# Substitutions in a minibinder against an Actinomycetota toxin

The target is a toxin from Actinomycetota, or possibly a single domain of it.

Target sequence: MEIHSSAGRQGVSTAEMLHAFDHSVLGDDLGEVPDRWLVIGPDWAANLLEIIVLITSTGEQMIIHAMRLRATHRILLDS

The binder is a helical miniprotein of 76 residues.

Starting sequence: MSVSLEEAKRFIREYMAGKESPEAKFYLSMDTLREHKNVARMMLKALKEMGKSGEVSKRNAKYVILMKQLRRALAQ

Predicted complex (target, then binder):
């Protein structure tokens, strides 16, 4: 797993990002090019994070964005 | 090249745990899966069994991503 240097701009650490990805409770294909996935998962304190993961055509994965789950996006967990 | 069902499940467990060995990374790479359809089919079978049994949550992003990548490898 690669992590883009800008992914931590909202104050989420690399360790929090990886924990949330590994324990994710939602993955949603946003249908862009390259593949972009919205991932929702907890940090180790059970705070929900939203993460954007790019997946290249060769299958390489990169986290490009991470922040605490916004209230406007909590409805995605209800589907 | 071939992978047993038990080996496929081991590699998938490593991937799900975020602790892939070099062997797991090789067999789960898109290059390997595209070039060796028998490996991709075994990985797909393993992943489906693990999801059905509940060993892996079907809502986990790693499950959904891997399922899509396996189907893409088999579709080419």
């Amino acid at each position: 797993m690669e992590i883009h240097s800008s992914a931590g701009r909202q104050g989420v650490s690399t360790a929090e990002m990886l924990h949330a990805f590994d324990h994710s409770v939602l993955g949603d294909d946003l249908g862009e090019v390259p593949d972009r996935w919205l991932v929702i998962g907890p940090d180790w304190a059970a705070n929900l994070l939203e993460i954007i993961v790019l997946i290249t055509s060769t299958g390489e994965q990169m986290i490009i964005h991470a922040m605490r789950l916004r209230a406007t996006h909590r409805i995605l967990l209800d589907s | 090249m071939s992978v047993s069902l038990e080996e496929a499940k081991r590699f998938i467990r490593e991937y799900m745990a975020g602790k892939e060995s070099p062997e797991a990374k090789f067999y789960l790479s898109m290059d390997t899966l595209r070039e060796h359809k028998n490996v991709a089919r075994m990985m797909l079978k393993a992943l489906k069994e693990m999801g059905k049994s509940g060993e892996v949550s079907k809502r986990n992003a790693k499950y959904v991503i891997l399922m899509k990548q396996l189907r893409r490898a088999l579709a080419q």

The site spans a helix and several strands of the toxin. Phe21, Trp37, Val39 and Ile55 form a hydrophobic patch, accompanied by Ser24 and the acidic Asp22, Asp29 and Asp35. The binder covers this surface with helix 5 and the loop leading into it, while its Tyr15, Met30 and Arg34 reach the toxin's Gln61, Thr58 and Ser57, respectively.

Every structure and binding effect described here comes from computation rather than measurement. Each design is compared with the template, meaning the best design up to that point.

## Helix 5 and the neighboring helix 3

Changing binder lysine 62 to arginine, in helix 5, is predicted to diminish binding. Lys62 lies against the toxin's Phe21 and Asp22 and forms a salt bridge with the latter. Arginine keeps the bridge and the Phe21 contact but fits less closely against Asp22, which suggests that shape matters here as well as charge.

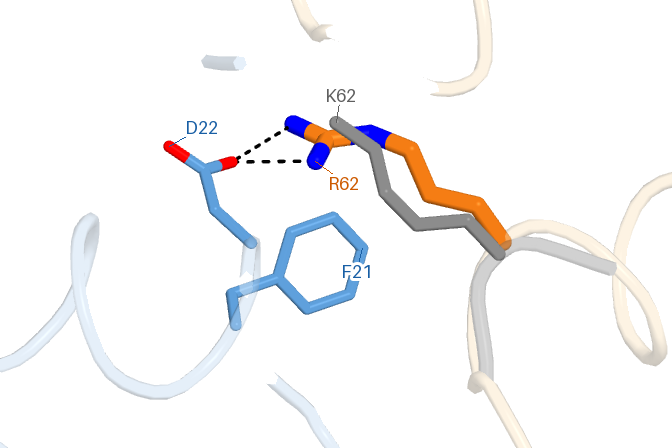
Lysine 62 to arginine beside toxin Phe21 and Asp22, with the old side chain in gray, the new one in orange and target residues in blue. Each close-up shows one of several predicted models, with close polar atoms joined by dashes; a bond that most other predictions lack is treated as absent in the text.

In helix 3, substituting arginine 34 to lysine leaves the ranking about the same. The hydrogen bond to the backbone of toxin Ser57 fades to a glancing contact, and binder Arg59 loses its bond to the backbone of toxin Val25. Apparently neither is decisive, and the template keeps Arg34.

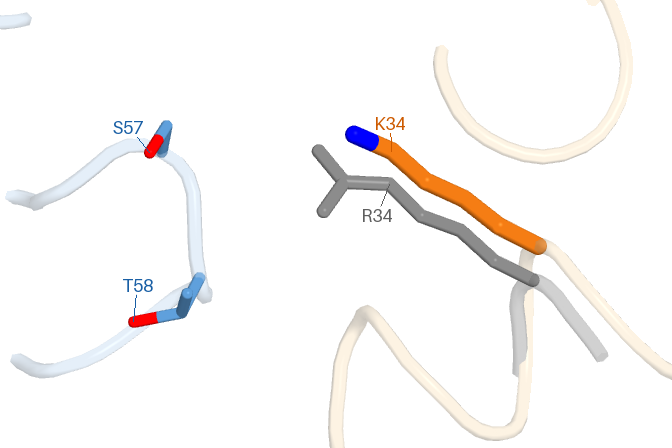
Arginine 34 to lysine, with toxin Ser57 and Thr58.

The design with isoleucine 65 changed to leucine, in helix 5, ranks far worse. Ile65 nestles among the toxin's Phe21, Trp37 and Ile55, whereas the leucine variant cannot be placed reliably on the target. The residues are equal in size, so the patch may need isoleucine's branching close to the backbone.

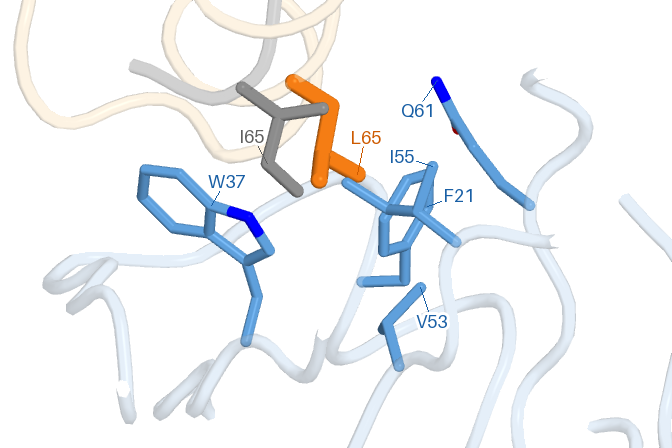
Isoleucine 65 to leucine, with toxin Phe21, Trp37, Val53, Ile55 and Gln61.

## Around toxin Asp22 and Ser24

Glycine 18 to asparagine, in the loop after helix 1, is predicted to impair binding. Gly18 only grazes toxin Asp22, and asparagine adds no more than faint contact with toxin Met1 and Leu18. The loop may be giving up glycine's backbone freedom for little in return.

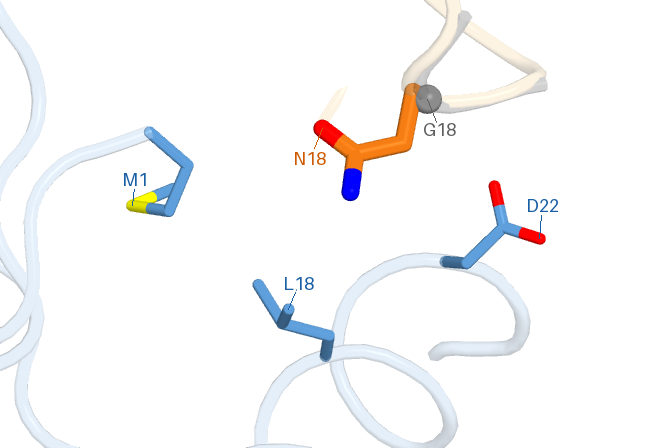
Glycine 18 to asparagine, with toxin Met1, Leu18 and Asp22.

At the start of helix 5, alanine 61 to leucine is predicted to diminish binding sharply. Ala61 hydrogen-bonds through its backbone to toxin Ser24 and rests its methyl group on toxin Val39. No convincing complex emerges with leucine, probably because the helix approaches too closely to accommodate it.

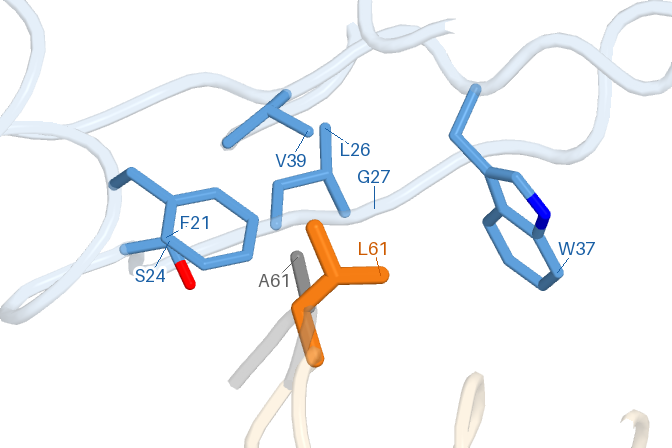
Alanine 61 to leucine, with toxin Phe21, Ser24, Leu26, Gly27, Trp37 and Val39.

With asparagine 60 changed to isoleucine, in the loop just before that helix, the design is predicted to bind far worse. Asn60 hydrogen-bonds to the toxin at Ser24 and at the backbone of Asp22. An isoleucine side chain cannot form such bonds, which may be why the binder's position becomes uncertain.

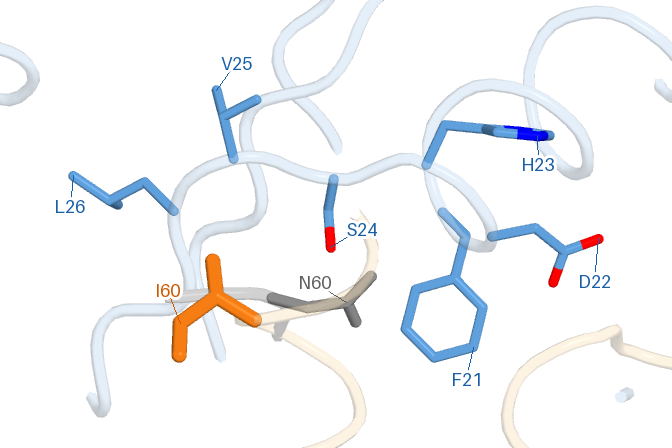
Asparagine 60 to isoleucine, overlaid on the template's pose, with toxin Phe21 through Leu26.

Substituting glycine 18 to tyrosine gives a design that ranks worse. The ring does reach the toxin, settling against Met1, Phe21 and Asp22. Meanwhile binder Ala61 gains contact with toxin Phe21, and binder Ile65 loses contact with toxin Ile55. Added packing at the edge may come at the expense of the loop's shape or the seating of helix 5.

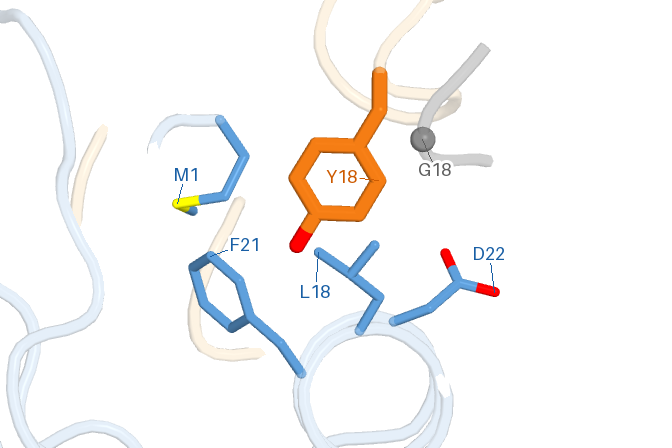
Glycine 18 to tyrosine, with toxin Met1, Leu18, Phe21 and Asp22.

## Along the toxin's strands

Arginine 59 to tryptophan, in the loop before helix 5, is predicted to impair binding severely. Arg59 hydrogen-bonds to the backbone of toxin Val25, and the tryptophan variant has no well-defined binding mode. A rigid, bulky ring is plausibly a poor replacement for a flexible, polar side chain along this strand.

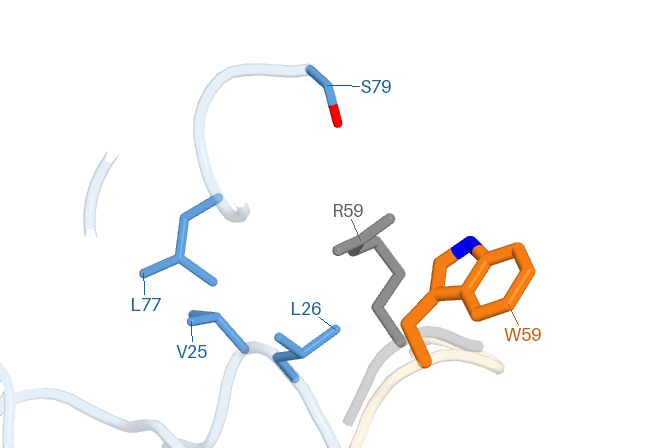
Arginine 59 to tryptophan, with toxin Val25, Leu26, Leu77 and Ser79.

Changing isoleucine 65 to tryptophan makes the design rank far worse. The fit against toxin Phe21, Trp37 and Ile55 gives way to a complex too uncertain to interpret. Taken with the leucine result, this suggests that hydrophobicity is insufficient here without a matching shape.

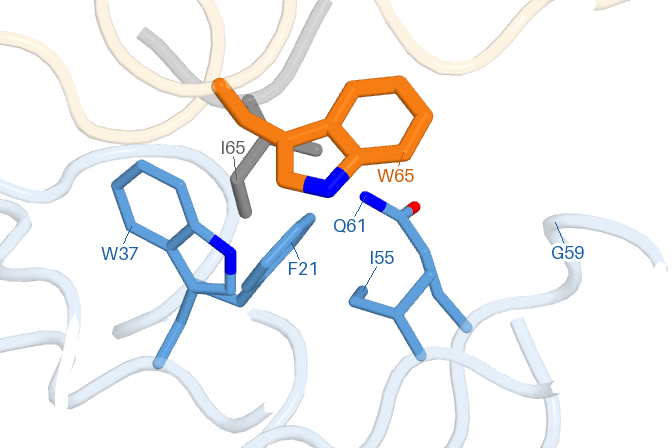
Isoleucine 65 to tryptophan, with toxin Phe21, Trp37, Ile55, Gly59 and Gln61.

## The periphery of the interface

Histidine 36 to asparagine, in the loop after helix 3, is predicted to improve binding. Neither residue touches the toxin consistently, so direct contacts do not explain the gain, although an effect on the binder's own loop is possible. This design becomes the template, and Asn36 is carried forward.

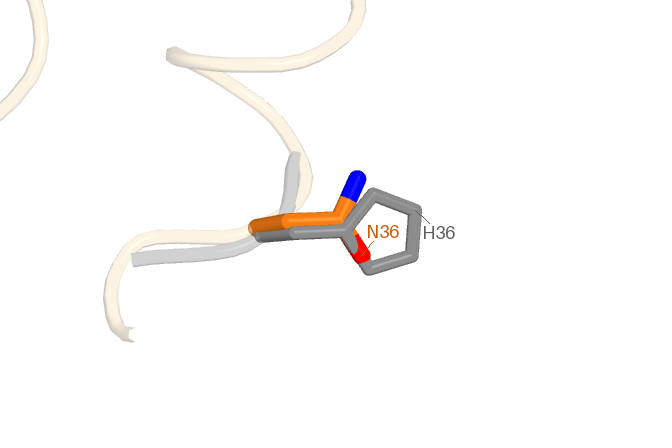
Histidine 36 to asparagine, with no toxin residue near enough to be drawn.

At the end of helix 1, alanine 17 to proline ranks worse than the new template. Both residues merely brush toxin Asp22, so the contacts offer no explanation. Proline lacks a backbone amide hydrogen and restricts the chain, and it may distort the end of the helix.

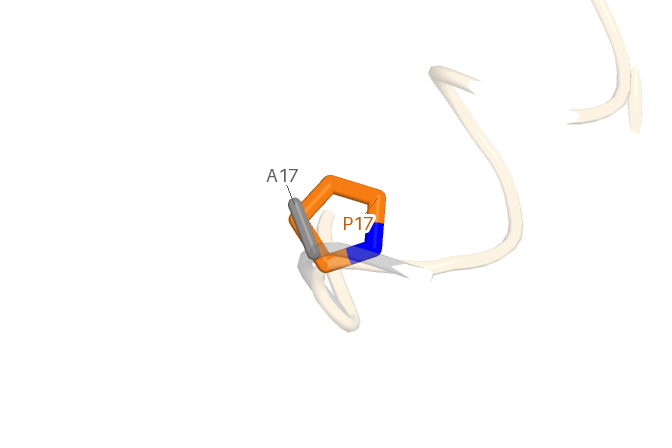
Alanine 17 to proline, with no toxin residue close enough to appear.

## Facing toxin Phe21

Lysine 62 to methionine is predicted to diminish binding. Methionine keeps the contact with toxin Phe21 and adds Met1 and Ile55, but gives up the salt bridge to Asp22. The binder shifts: its Tyr15 engages toxin Gly59 and now bonds to toxin Gln61 through its backbone. Its Met30 leaves toxin Thr58, and its Arg59 loses a backbone hydrogen bond that the current template makes to toxin Leu26. Since arginine also ranks worse, lysine seems to offer a particularly suitable combination of charge and shape.

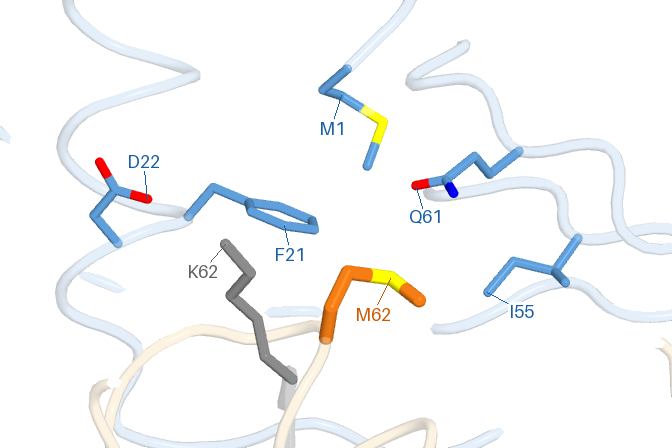
Lysine 62 to methionine, with toxin Met1, Phe21, Asp22, Ile55 and Gln61.

The design carrying asparagine 60 to tyrosine ranks far worse. Where asparagine bonds to toxin Asp22 and Ser24, tyrosine yields no dependable arrangement of the two proteins. Its hydroxyl can form hydrogen bonds, but probably sits too far from the backbone to stand in for the compact amide.

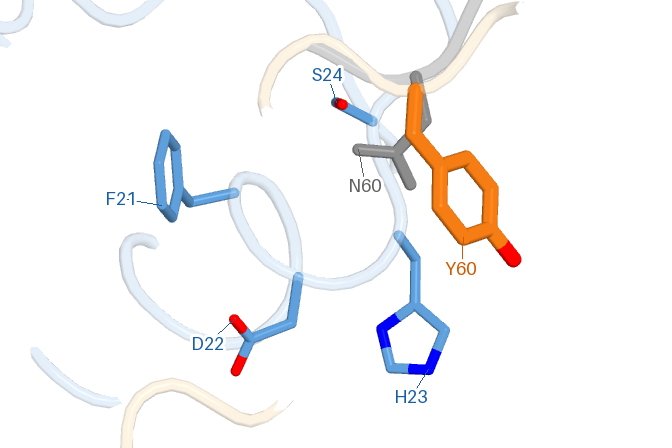
Asparagine 60 to tyrosine, with toxin Phe21, Asp22, His23 and Ser24.

Substituting alanine 61 to isoleucine is predicted to impair binding greatly. Alanine sits close against toxin Ser24 and Val39, and with isoleucine the binder finds no clear seat. Leucine behaves the same way, so lack of room is a likelier cause than the pattern of branching.

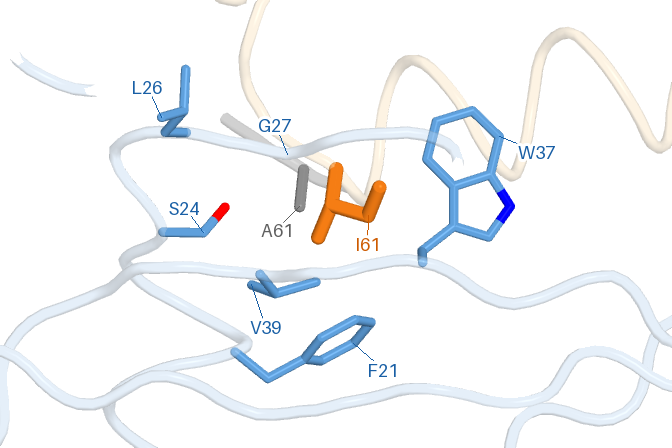
Alanine 61 to isoleucine, with toxin Phe21, Ser24, Leu26, Gly27, Trp37 and Val39.

With glycine 18 changed to leucine, the design is predicted to bind worse. Leucine reaches toxin Phe21, binder Met30 gains a backbone hydrogen bond with toxin Thr58, and binder Lys62 closes against toxin Asp22. Binder Arg59, however, loses its backbone bond to toxin Leu26. Polar, aromatic and aliphatic replacements all rank below glycine, which points to a backbone preference in this loop.

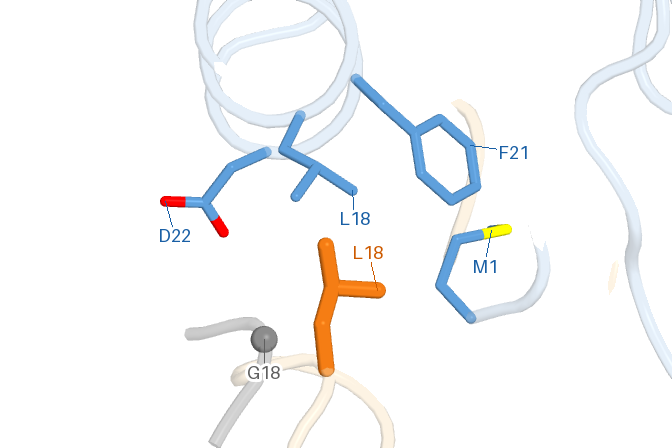
Glycine 18 to leucine, with toxin Met1, Leu18, Phe21 and Asp22.

## Beside toxin Trp37

Valine 64 to arginine, in helix 5, is predicted to boost binding strongly. Valine simply leans on toxin Trp37, while arginine preserves that contact and also hydrogen-bonds to the backbone of toxin Gly27. Binder Arg59 rearranges, lying against toxin Leu26, moving its backbone bond from Leu26 to Gly27, and bonding to the backbone of toxin Leu76. The bonds from binder Tyr15 to toxin Gln61 and from binder Asn60 to the backbone of toxin Asp22 are lost.

Arginine probably suits this position because it can cover the aromatic ring while its polar tip reaches the strand's backbone, and the reseating of Arg59 may contribute too. The substitution is kept.

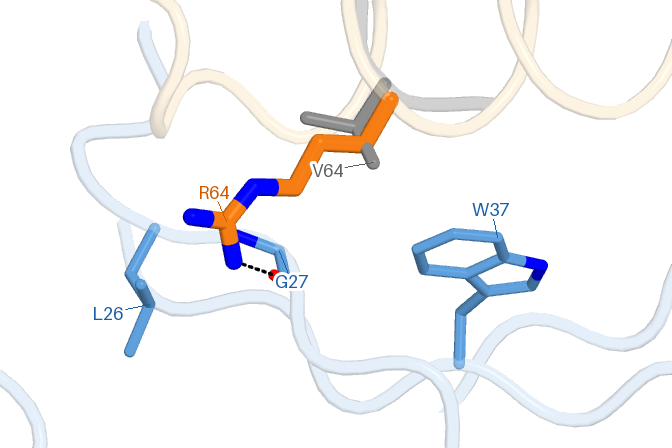
Valine 64 to arginine, with toxin Leu26, Gly27 and Trp37.

## The whole interface

The best design combines histidine 36 to asparagine with valine 64 to arginine. It ranks far better than the starting design, and its interface is predicted with confidence.

Final sequence: MSVSLEEAKRFIREYMAGKESPEAKFYLSMDTLRENKNVARMMLKALKEMGKSGEVSKRNAKYRILMKQLRRALAQ

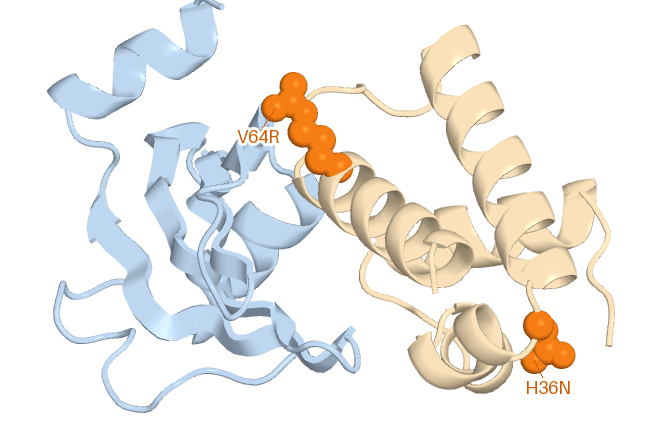
The final complex, with the toxin in pale blue, the binder in pale orange and the side chains that differ from the start as orange spheres.

The predictions favor an interface carried by helix 5 and its preceding loop. The binder does best with a compact polar Asn60 and a small Ala61 at toxin Ser24, and with a beta-branched Ile65 among toxin Phe21, Trp37 and Ile55. Around them, the favored side chains are long and basic. Arg59 and Arg64 bond to the toxin's backbone, with Arg64 also covering toxin Trp37, and Lys62 pairs with toxin Asp22. The binder's Lys68 forms salt bridges with toxin Asp29 and Asp35, and its Arg72 with Asp35, although neither position is varied here.

Away from this center, the predictions favor Ala17, Gly18 and Asn36 in the binder and accept arginine or lysine at position 34. They argue against bulky hydrophobic residues at positions 59 to 61, against reshaping Ile65, and against trading Lys62 or Gly18 for extra packing, since added contacts at those positions do not bring better predicted binding.